# Designing a nanobody against an SbtR-like C-terminal domain

This site poses a problem of mixed chemistry. On a largely helical surface, nonpolar side chains lie beside acidic ones, so a binder must bury the first kind without stripping the second of water and leaving them unpaired. The target is the transcriptional regulator SbtR-like C-terminal domain-containing protein from the Terrabacteria group. All structures and outcomes here are model predictions, plausible but unverified by measurement.

Target sequence: MLAAYALMTYERPHGTELAALVHRGEHIARAQQQLSDFIRDLLTEGAETGDVRDDVAPDELASYCLHALAAASSLPSKAAVRRLVMVTLAGLRPPR

Starting nanobody: QVQLQESGGGLVQPGGSLRLSCAASGRDPNLVAASWFRQAPGKEREFVATAILRGPSTFYADSVQGRFTVSRDNAKNTVYLQMNSLKPEDTAVYYCAIYSFRNLADDTGYWGQGTQVTVSS

Here is the predicted structure of the unmutated complex.
């Protein structure tokens, strides 16, 4: 799912959806908030099931994910986007 | 393993409505989210909508916000896409996908074969 969203961002260089999350006006801020809320709830569920770390607040992890997904538009290939998503997900795993 | 079957596509006039269904069979206790994608002829596949399976949050592409609603019936293992105020540009093959945390980093989540939606006079 996150890989799919990151690849969509990579494939849409016009900056109309996820790719433009950081630098646009008020309508982009609304879309960013909706995506942030979705990611936070996803991470909250993952913490409940033990798939996501619970020692960092879901809001903080969601901000981490949102900025990682925004970076996909700057990457040179789909393979680089997939590696970025894998690194992002590794940071979400529970600590040992 | 989970298998997905879409249904509910068809031909509809502009301004009309359709409801797509995505029935999941098999078991995966780690499923967390479902998404709808679409692909028009000659275009790349695009994101439409997503929902958390065990919570209230949804997210929509700008092009469908306010017209489409994603929902689910967990007792039936089915995800729905209610499509209202349909436009010719909504013509596409619609795919559902369902994810676990293990396949979020991978675009090889569980996918259906697609259902055709055609909006035309």
């Amino acid at each position: 799912m996150l890989a799919a969203y990151a690849l969509m961002t990579y494939e849409r260089p016009h900056g109309t959806e996820l790719a433009a999350l950081v630098h646009r006006g008020e309508h982009i801020a609304r879309a960013q908030q909706q995506l942030s809320d979705f990611i936070r709830d996803l991470l909250t569920e993952g913490a409940e099931t033990g798939d996501v770390r619970d020692d960092v607040a879901p809001d903080e992890l969601a901000s981490y994910c949102l900025h990682a997904l925004a970076a996909a538009s700057s990457l040179p290939s789909k393979a680089a986007v997939r590696r970025l998503v894998m690194v992002t997900l590794a940071g979400l795993r529970p600590p040992r | 393993q989970v298998q997905l079957q879409e249904s509910g596509g068809g031909l509809v006039q502009p301004g009309g409505s359709l409801r797509l269904s995505c029935a999941a069979s098999g078991r995966d206790p780690n499923l967390v989210a479902a998404s709808w994608f679409r692909q028009a002829p000659g275009k790349e596949r695009e994101f439409v909508a997503t929902a958390i399976l065990r919570g209230p949050s949804t997210f929509y592409a700008d092009s469908v916000q306010g017209r489409f609603t994603v929902s689910r019936d967990n007792a039936k293992n089915t995800v729905y896409l209610q499509m209202n105020s349909l436009k010719p540009e909504d013509t596409a093959v619609y795919y559902c996908a369902i994810y676990s945390f293990r396949n979020l980093a991978d675009d090889t989540g569980y996918w259906g074969q697609g259902t055709q939606v055609t909006v035309s006079s």

Numbering is sequential along each chain and follows no antibody scheme. Substitutions are always in the nanobody, and each variant is built from and compared with the best design so far.

At the start, the nanobody's CDR2 loop lies against target residues from Gln34 to Glu45. CDR3 reaches the target's Met1, the Leu42–Val52 region, Met86 and Leu89, while framework phenylalanines cover its first helix.

## 1. Asn103→Val and Leu104→Tyr

I'd call Asn103→Val with Leu104→Tyr a heavy loser for predicted binding. In CDR3, Asn103 has no steady contact, but Leu104 rests against target Met1 and Leu89 and shares a backbone hydrogen bond with Met1. The variant has no reliable modelled pose. Tyrosine may be too bulky here, though valine could also disturb the loop.

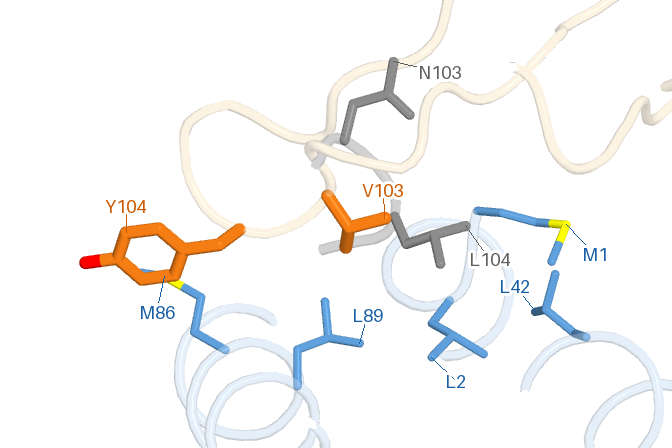
Leu104→Tyr and Asn103→Val laid onto the earlier design's pose near target Met1 and Leu89, with old side chains gray, new ones orange and target residues blue. Dashes in these pictures mark polar contacts in a single prediction; some don't hold up in repeat predictions, and the text doesn't count them.

## 2. Ile52→Thr

Variant Ile52→Thr behaves as an improved binder in the model. In CDR2, isoleucine touches target Phe38, Asp41 and Leu42. Threonine keeps Phe38 and Leu42 as the pose shifts. It is still branched but smaller and more polar, which plausibly suits a nonpolar patch bordered by acids. Thr52 is carried forward.

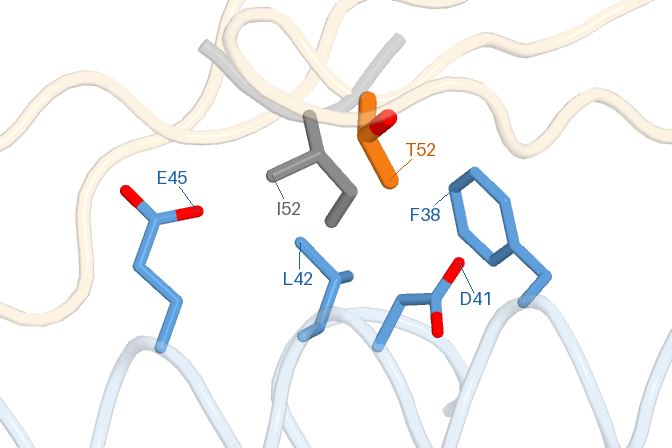
Ile52→Thr beside target Phe38, Asp41, Leu42 and Glu45.

## 3. Tyr99→Phe and Asp106→Asn

When Tyr99→Phe and Asp106→Asn are introduced in CDR3, the predicted complex is about as tight as before. The pose shifts, and Phe99 lacks the contact that tyrosine now makes with target Ala6. Position 106 has no steady partner either way. Neither the hydroxyl nor the charge appears essential, and the pair is not kept.

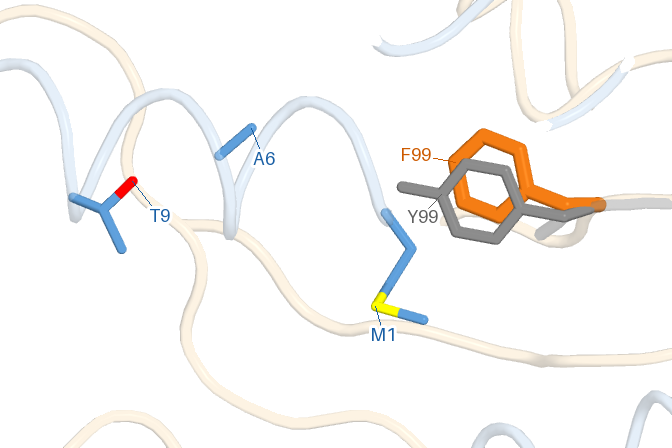
Tyr99→Phe near target Met1, Ala6 and Thr9.

## 4. Thr108→Asp

The takeaway for Thr108→Asp is that predicted binding holds steady. Neither side chain at this CDR3 position engages the target consistently. A shift in pose lets nanobody Asp62 form a salt bridge with target Arg12, without net benefit. Thr108 stays.

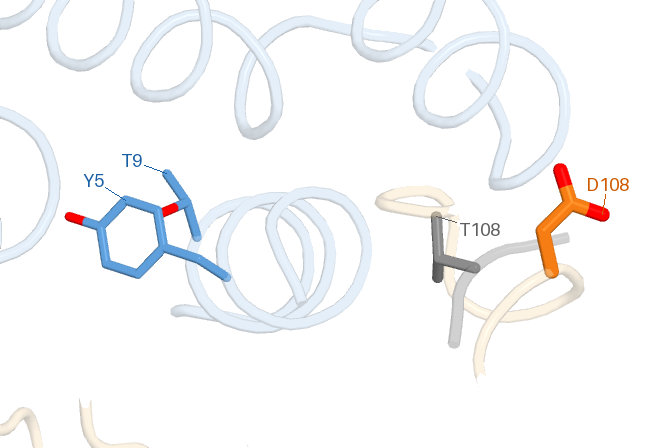
Thr108→Asp with target Tyr5 and Thr9.

## 5. Ser35→Gly and Phe59→Leu

After Ser35→Gly and Phe59→Leu, the nanobody is expected to bind as before. Position 35 in CDR1 has no stable contact in either form. In CDR2, Leu59 keeps phenylalanine's contacts with target Gln34 and Leu35 and adds Tyr5 and Phe38 in a shifted pose. This patch seems to accept aliphatic as well as aromatic bulk. Neither substitution is retained.

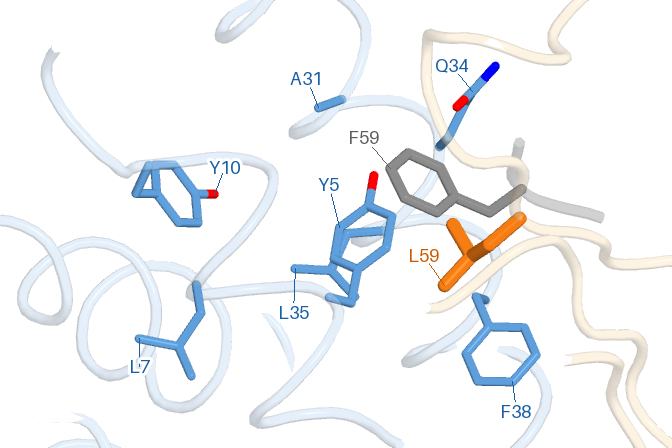
Phe59→Leu among target Tyr5, Gln34, Leu35 and Phe38.

## 6. Phe101→Leu and Leu104→Ile

The predicted affinity class for Phe101→Leu with Leu104→Ile is unaltered. As the pose moves, position 101 trades target Gly46, Asp51 and Val52 for Leu42. Position 104 leaves target Arg93, its partner in the best design so far, for Met1 and Leu2, with a backbone hydrogen bond to Met1. These CDR3 gains and losses may cancel, and the pair is dropped.

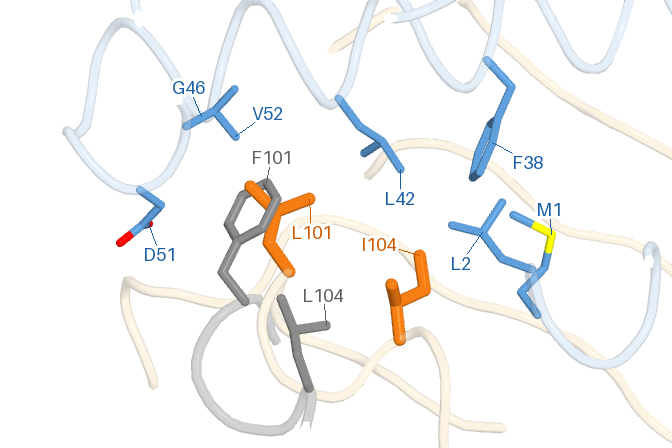
Phe101→Leu and Leu104→Ile with target Met1, Leu2, Leu42, Gly46, Asp51 and Val52.

## 7. Asn30→Gly and Thr108→Asn

I'd call Asn30→Gly with Thr108→Asn neutral for predicted binding. Neither the CDR1 nor the CDR3 position holds a contact before or after, which probably explains the tolerance. A pose shift brings nanobody Phe47 against target Ala4. The best design so far stands.

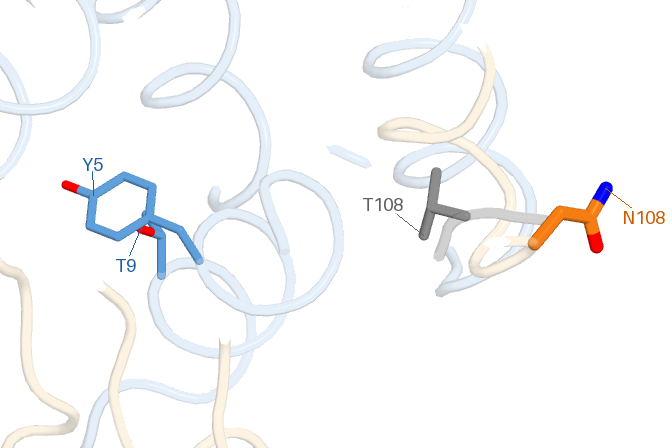
Thr108→Asn with target Tyr5 and Thr9.

## 8. Thr58→Pro and Phe101→Ile

The variant with Thr58→Pro and Phe101→Ile behaves as a stronger binder in the model. Ile101 keeps phenylalanine's contacts with target Gly46, Asp51 and Val52 and adds Leu42. Position 58 in CDR2 only grazes the target before and after.

In the shifted pose, nanobody Thr52 meets target Asp41, and both Thr52 and the Arg54 backbone hydrogen-bond to target Glu45, although nanobody Ser57 loses some packing. Proline may stiffen CDR2 and isoleucine may fit better, but their effects cannot be separated. Both are carried forward.

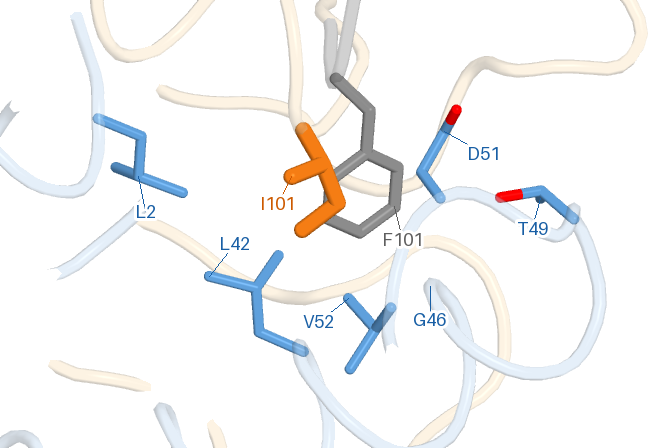
Phe101→Ile against target Leu42, Gly46, Asp51 and Val52.

## 9. Pro29→Ala and Ala105→Ser

When Pro29→Ala and Ala105→Ser are introduced, the predicted complex is much weaker. Position 29 in CDR1 loses a faint contact with target Thr49. In CDR3, Ala105 brushes target Met86 and Leu89, and serine brushes only Leu89. Such small changes do not explain the drop. Lost loop rigidity or a hydroxyl in nonpolar surroundings could contribute. Both substitutions are discarded.

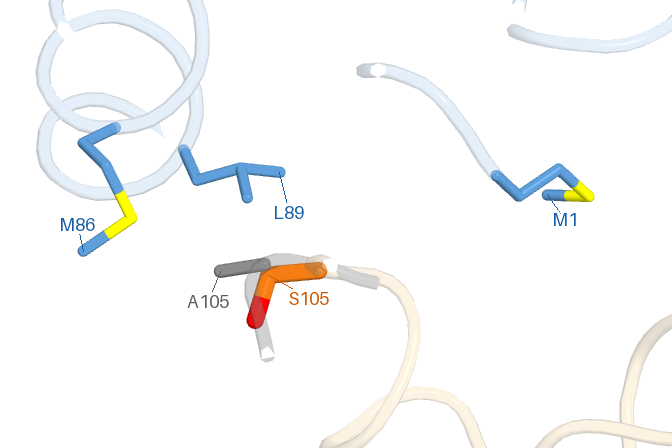
Ala105→Ser near target Met1, Met86 and Leu89.

## 10. Asp107→Gly

For Asp107→Gly, the takeaway is that computed binding stays level. The CDR3 aspartate only skims target Met1 and Arg82, and glycine gives up both. Nanobody Phe47 also leaves target Tyr5. These contacts appear to contribute little in this design, and Asp107 stays.

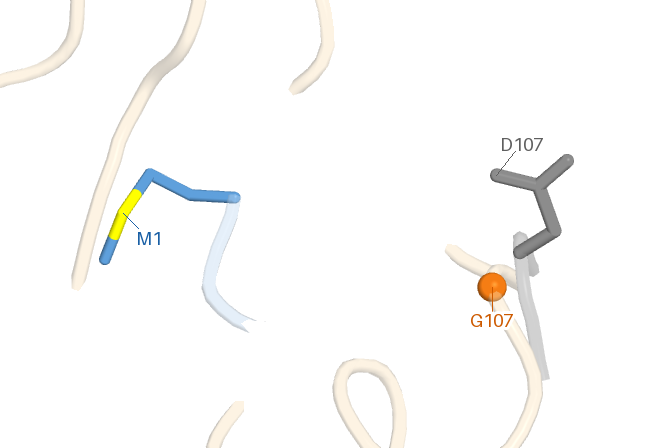
Asp107→Gly near target Met1.

## 11. Arg54→His

After Arg54→His, the nanobody is predicted to bind about as tightly as before. Both residues lie against target Glu45 and hydrogen-bond to it through the backbone. That bond needs no particular side-chain charge, which may be why histidine serves equally well. Arg54 remains.

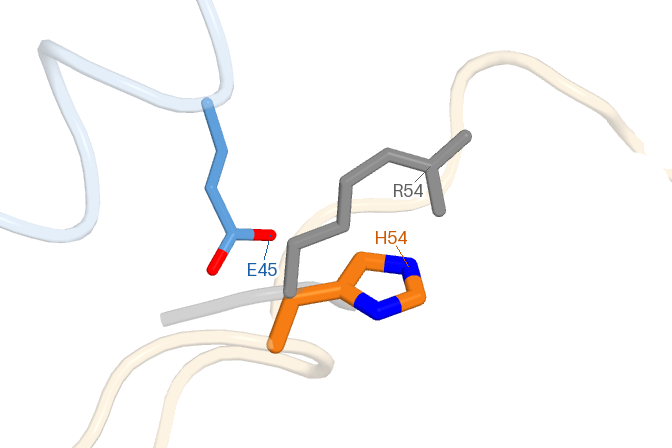
Arg54→His beside target Glu45.

## 12. Ser57→Val and Phe59→Tyr

Predicted affinity for Ser57→Val with Phe59→Tyr falls in the unaltered class. Ser57 touches target Asp37 and hydrogen-bonds to Asp41. Valine loses that bonding but lies against both residues and Phe38, while nanobody Thr52 picks up a hydrogen bond to Asp41. Tyr59 adds target Tyr5 to phenylalanine's contacts with Gln34, Leu35 and Phe38. The exchange looks even and is not kept.

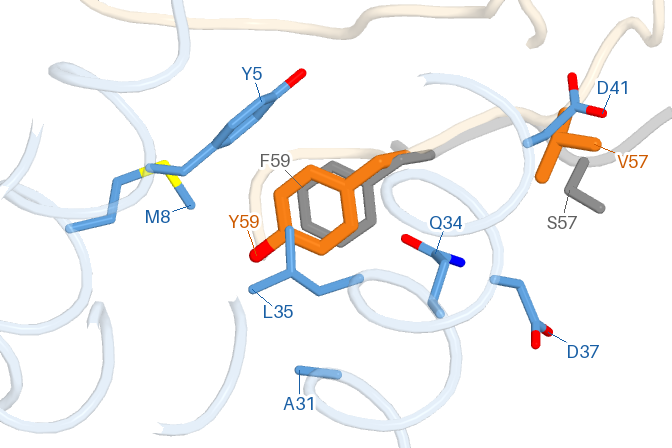
Phe59→Tyr and Ser57→Val with target Tyr5, Gln34, Leu35, Asp37 and Asp41.

## 13. Pro58→Ser and Asn103→Gly

I'd call Pro58→Ser with Asn103→Gly a loser for predicted binding. Position 58 stays at the edge of the interface, and 103 makes no steady contact. Nanobody Ser57 gains contacts, but Thr52 leaves target Asp41, and the hydrogen bonds from Thr52 and Arg54 to target Glu45 disappear. This fits a role for proline in shaping CDR2, though glycine may also loosen CDR3. Neither is adopted.

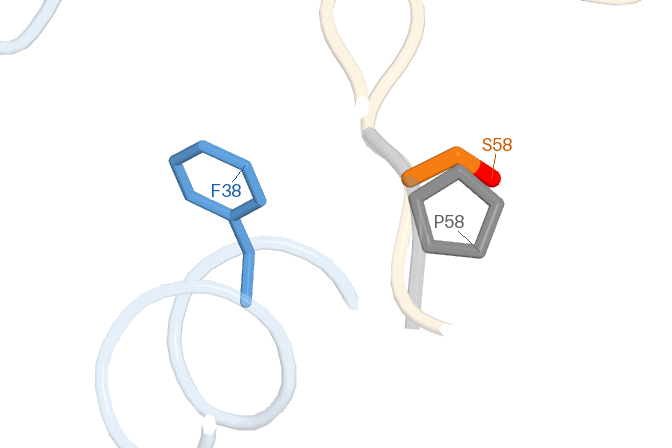
Pro58→Ser near target Phe38.

## 14. Gly55→Arg and Pro56→Gly

The variant with Gly55→Arg and Pro56→Gly behaves as an improved binder in the model. Gly55 offers target Glu45 only a backbone hydrogen bond. Arginine keeps it, lies along target Asp41, Thr44 and Glu45, and forms salt bridges with Glu45 and Glu48. Position 56 moves from grazing target Asp41 to grazing Glu45.

A long cationic side chain suits this acidic stretch, and glycine may give the turn freedom to place it. Neither is tested alone, and both are carried forward.

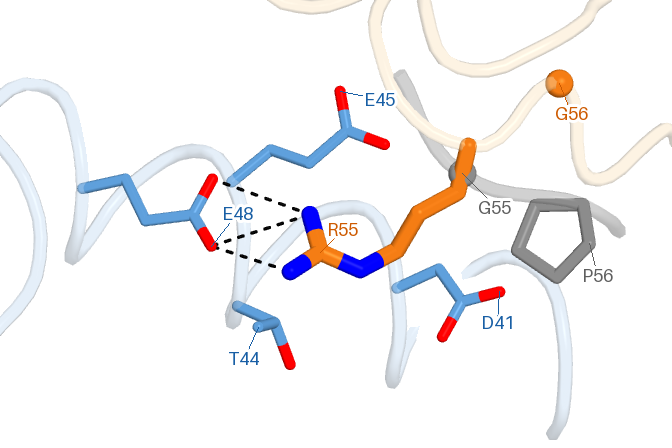
Gly55→Arg and Pro56→Gly beside target Asp41, Thr44, Glu45 and Glu48.

## 15. Leu53→Phe and Ser100→Asn

With Leu53→Phe and Ser100→Asn introduced, the predicted complex is far weaker. Position 53 loses its backbone hydrogen bond to target Glu45, and nanobody Thr52 also lets go of that glutamate. In CDR3, position 100 loses a light contact with target Asp51. The larger ring may distort CDR2, but asparagine could share the blame. The pair is rejected.

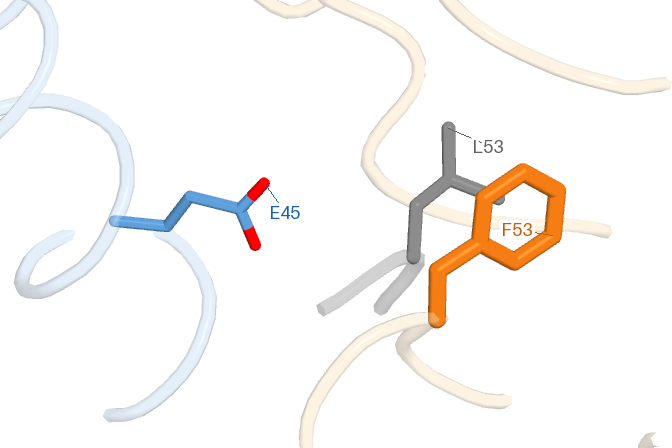
Leu53→Phe near target Glu45.

## 16. Thr52→Ser

The takeaway for Thr52→Ser is that predicted binding deteriorates sharply. Threonine contacts target Phe38, Asp41, Leu42 and Glu45 and hydrogen-bonds to Glu45. Serine keeps only Phe38 and Asp41, turning its hydrogen bond to Asp41. Nanobody Val32, Leu53 and Arg55 also lose contacts with Glu45.

Threonine's methyl group probably both fills space and orients the hydroxyl. Isoleucine lacks the hydroxyl and serine the methyl, and each fares worse in its own comparison. Thr52 stays.

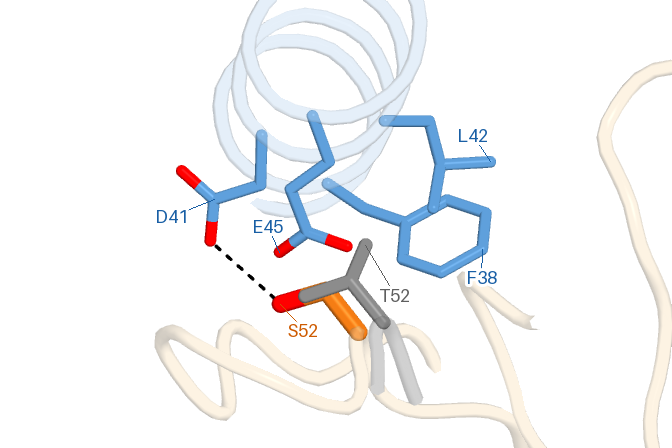
Thr52→Ser among target Phe38, Asp41, Leu42 and Glu45.

## 17. Leu53→Ser and Arg55→Lys

After Leu53→Ser and Arg55→Lys, the nanobody is predicted to bind more loosely. Both positions keep their backbone hydrogen bonds to target Glu45. Lysine, however, forms a salt bridge with target Asp41 in place of Glu45 and Glu48, and no longer lies along Thr44 and Glu45. Arginine's broad guanidinium group may span these acids better, though removing leucine could also matter. Neither substitution is kept.

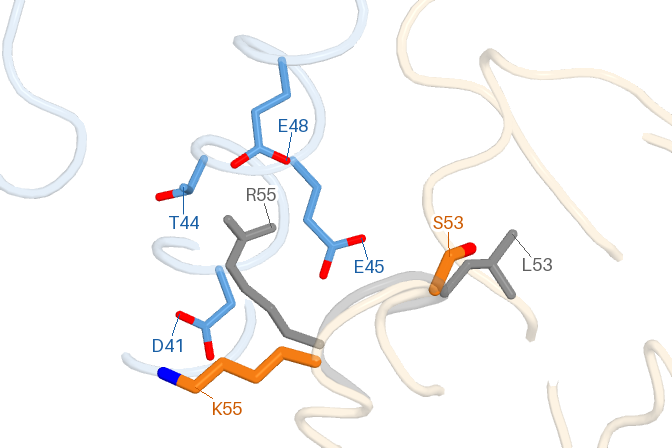
Arg55→Lys and Leu53→Ser with target Asp41, Thr44, Glu45 and Glu48.

## The final design

The best design overall is variant 14, carrying Ile52→Thr, Gly55→Arg, Pro56→Gly, Thr58→Pro and Phe101→Ile. It is predicted to bind far better than the starting nanobody, with moderate confidence in the modelled interface.

Final sequence: QVQLQESGGGLVQPGGSLRLSCAASGRDPNLVAASWFRQAPGKEREFVATATLRRGSPFYADSVQGRFTVSRDNAKNTVYLQMNSLKPEDTAVYYCAIYSIRNLADDTGYWGQGTQVTVSS

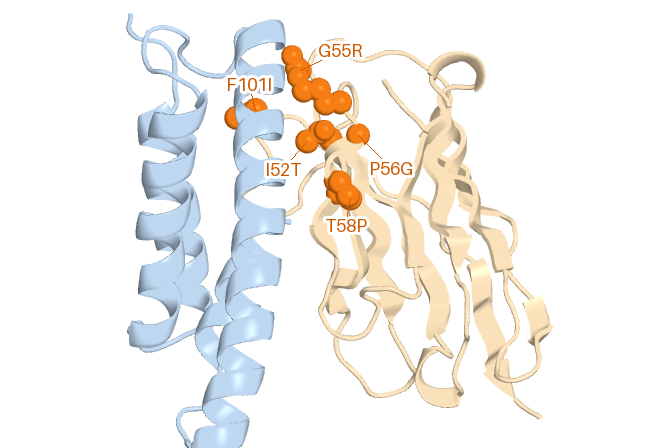
The whole final complex, with the target pale blue, the nanobody pale orange and side chains that differ from the start as orange spheres.

## What this target wants

The predictions favor a CDR2 loop organized around target Glu45, which accepts hydrogen bonds from nanobody Thr52 and the backbone of positions 53 to 55. Position 52 has the clearest requirement: threonine, small and branched, with a hydroxyl for the acid and a methyl for the nonpolar surface nearby. Arginine at 55 reaches target Glu45 and Glu48. Gly56 and Pro58 belong to the favored loop, although their individual contributions are unresolved.

Nonpolar contacts flank this center. Nanobody Ile101 covers target Leu42, Gly46 and Val52, while position 59 takes phenylalanine, leucine or tyrosine against target Gln34, Leu35 and Phe38. Nanobody Leu104 and Ala105 meet target Leu2, Val85 and Met86. Position 54 tolerates histidine, and the changes tried at 30, 35, 99 and 106 to 108 make little predicted difference.

The predictions argue against serine at 52 and against changes that pull CDR2 away from target Glu45. They also disfavor the pairs Val103 with Tyr104, Ala29 with Ser105, Phe53 with Asn100, Ser58 with Gly103 and Ser53 with Lys55, though in each the responsible substitution remains uncertain.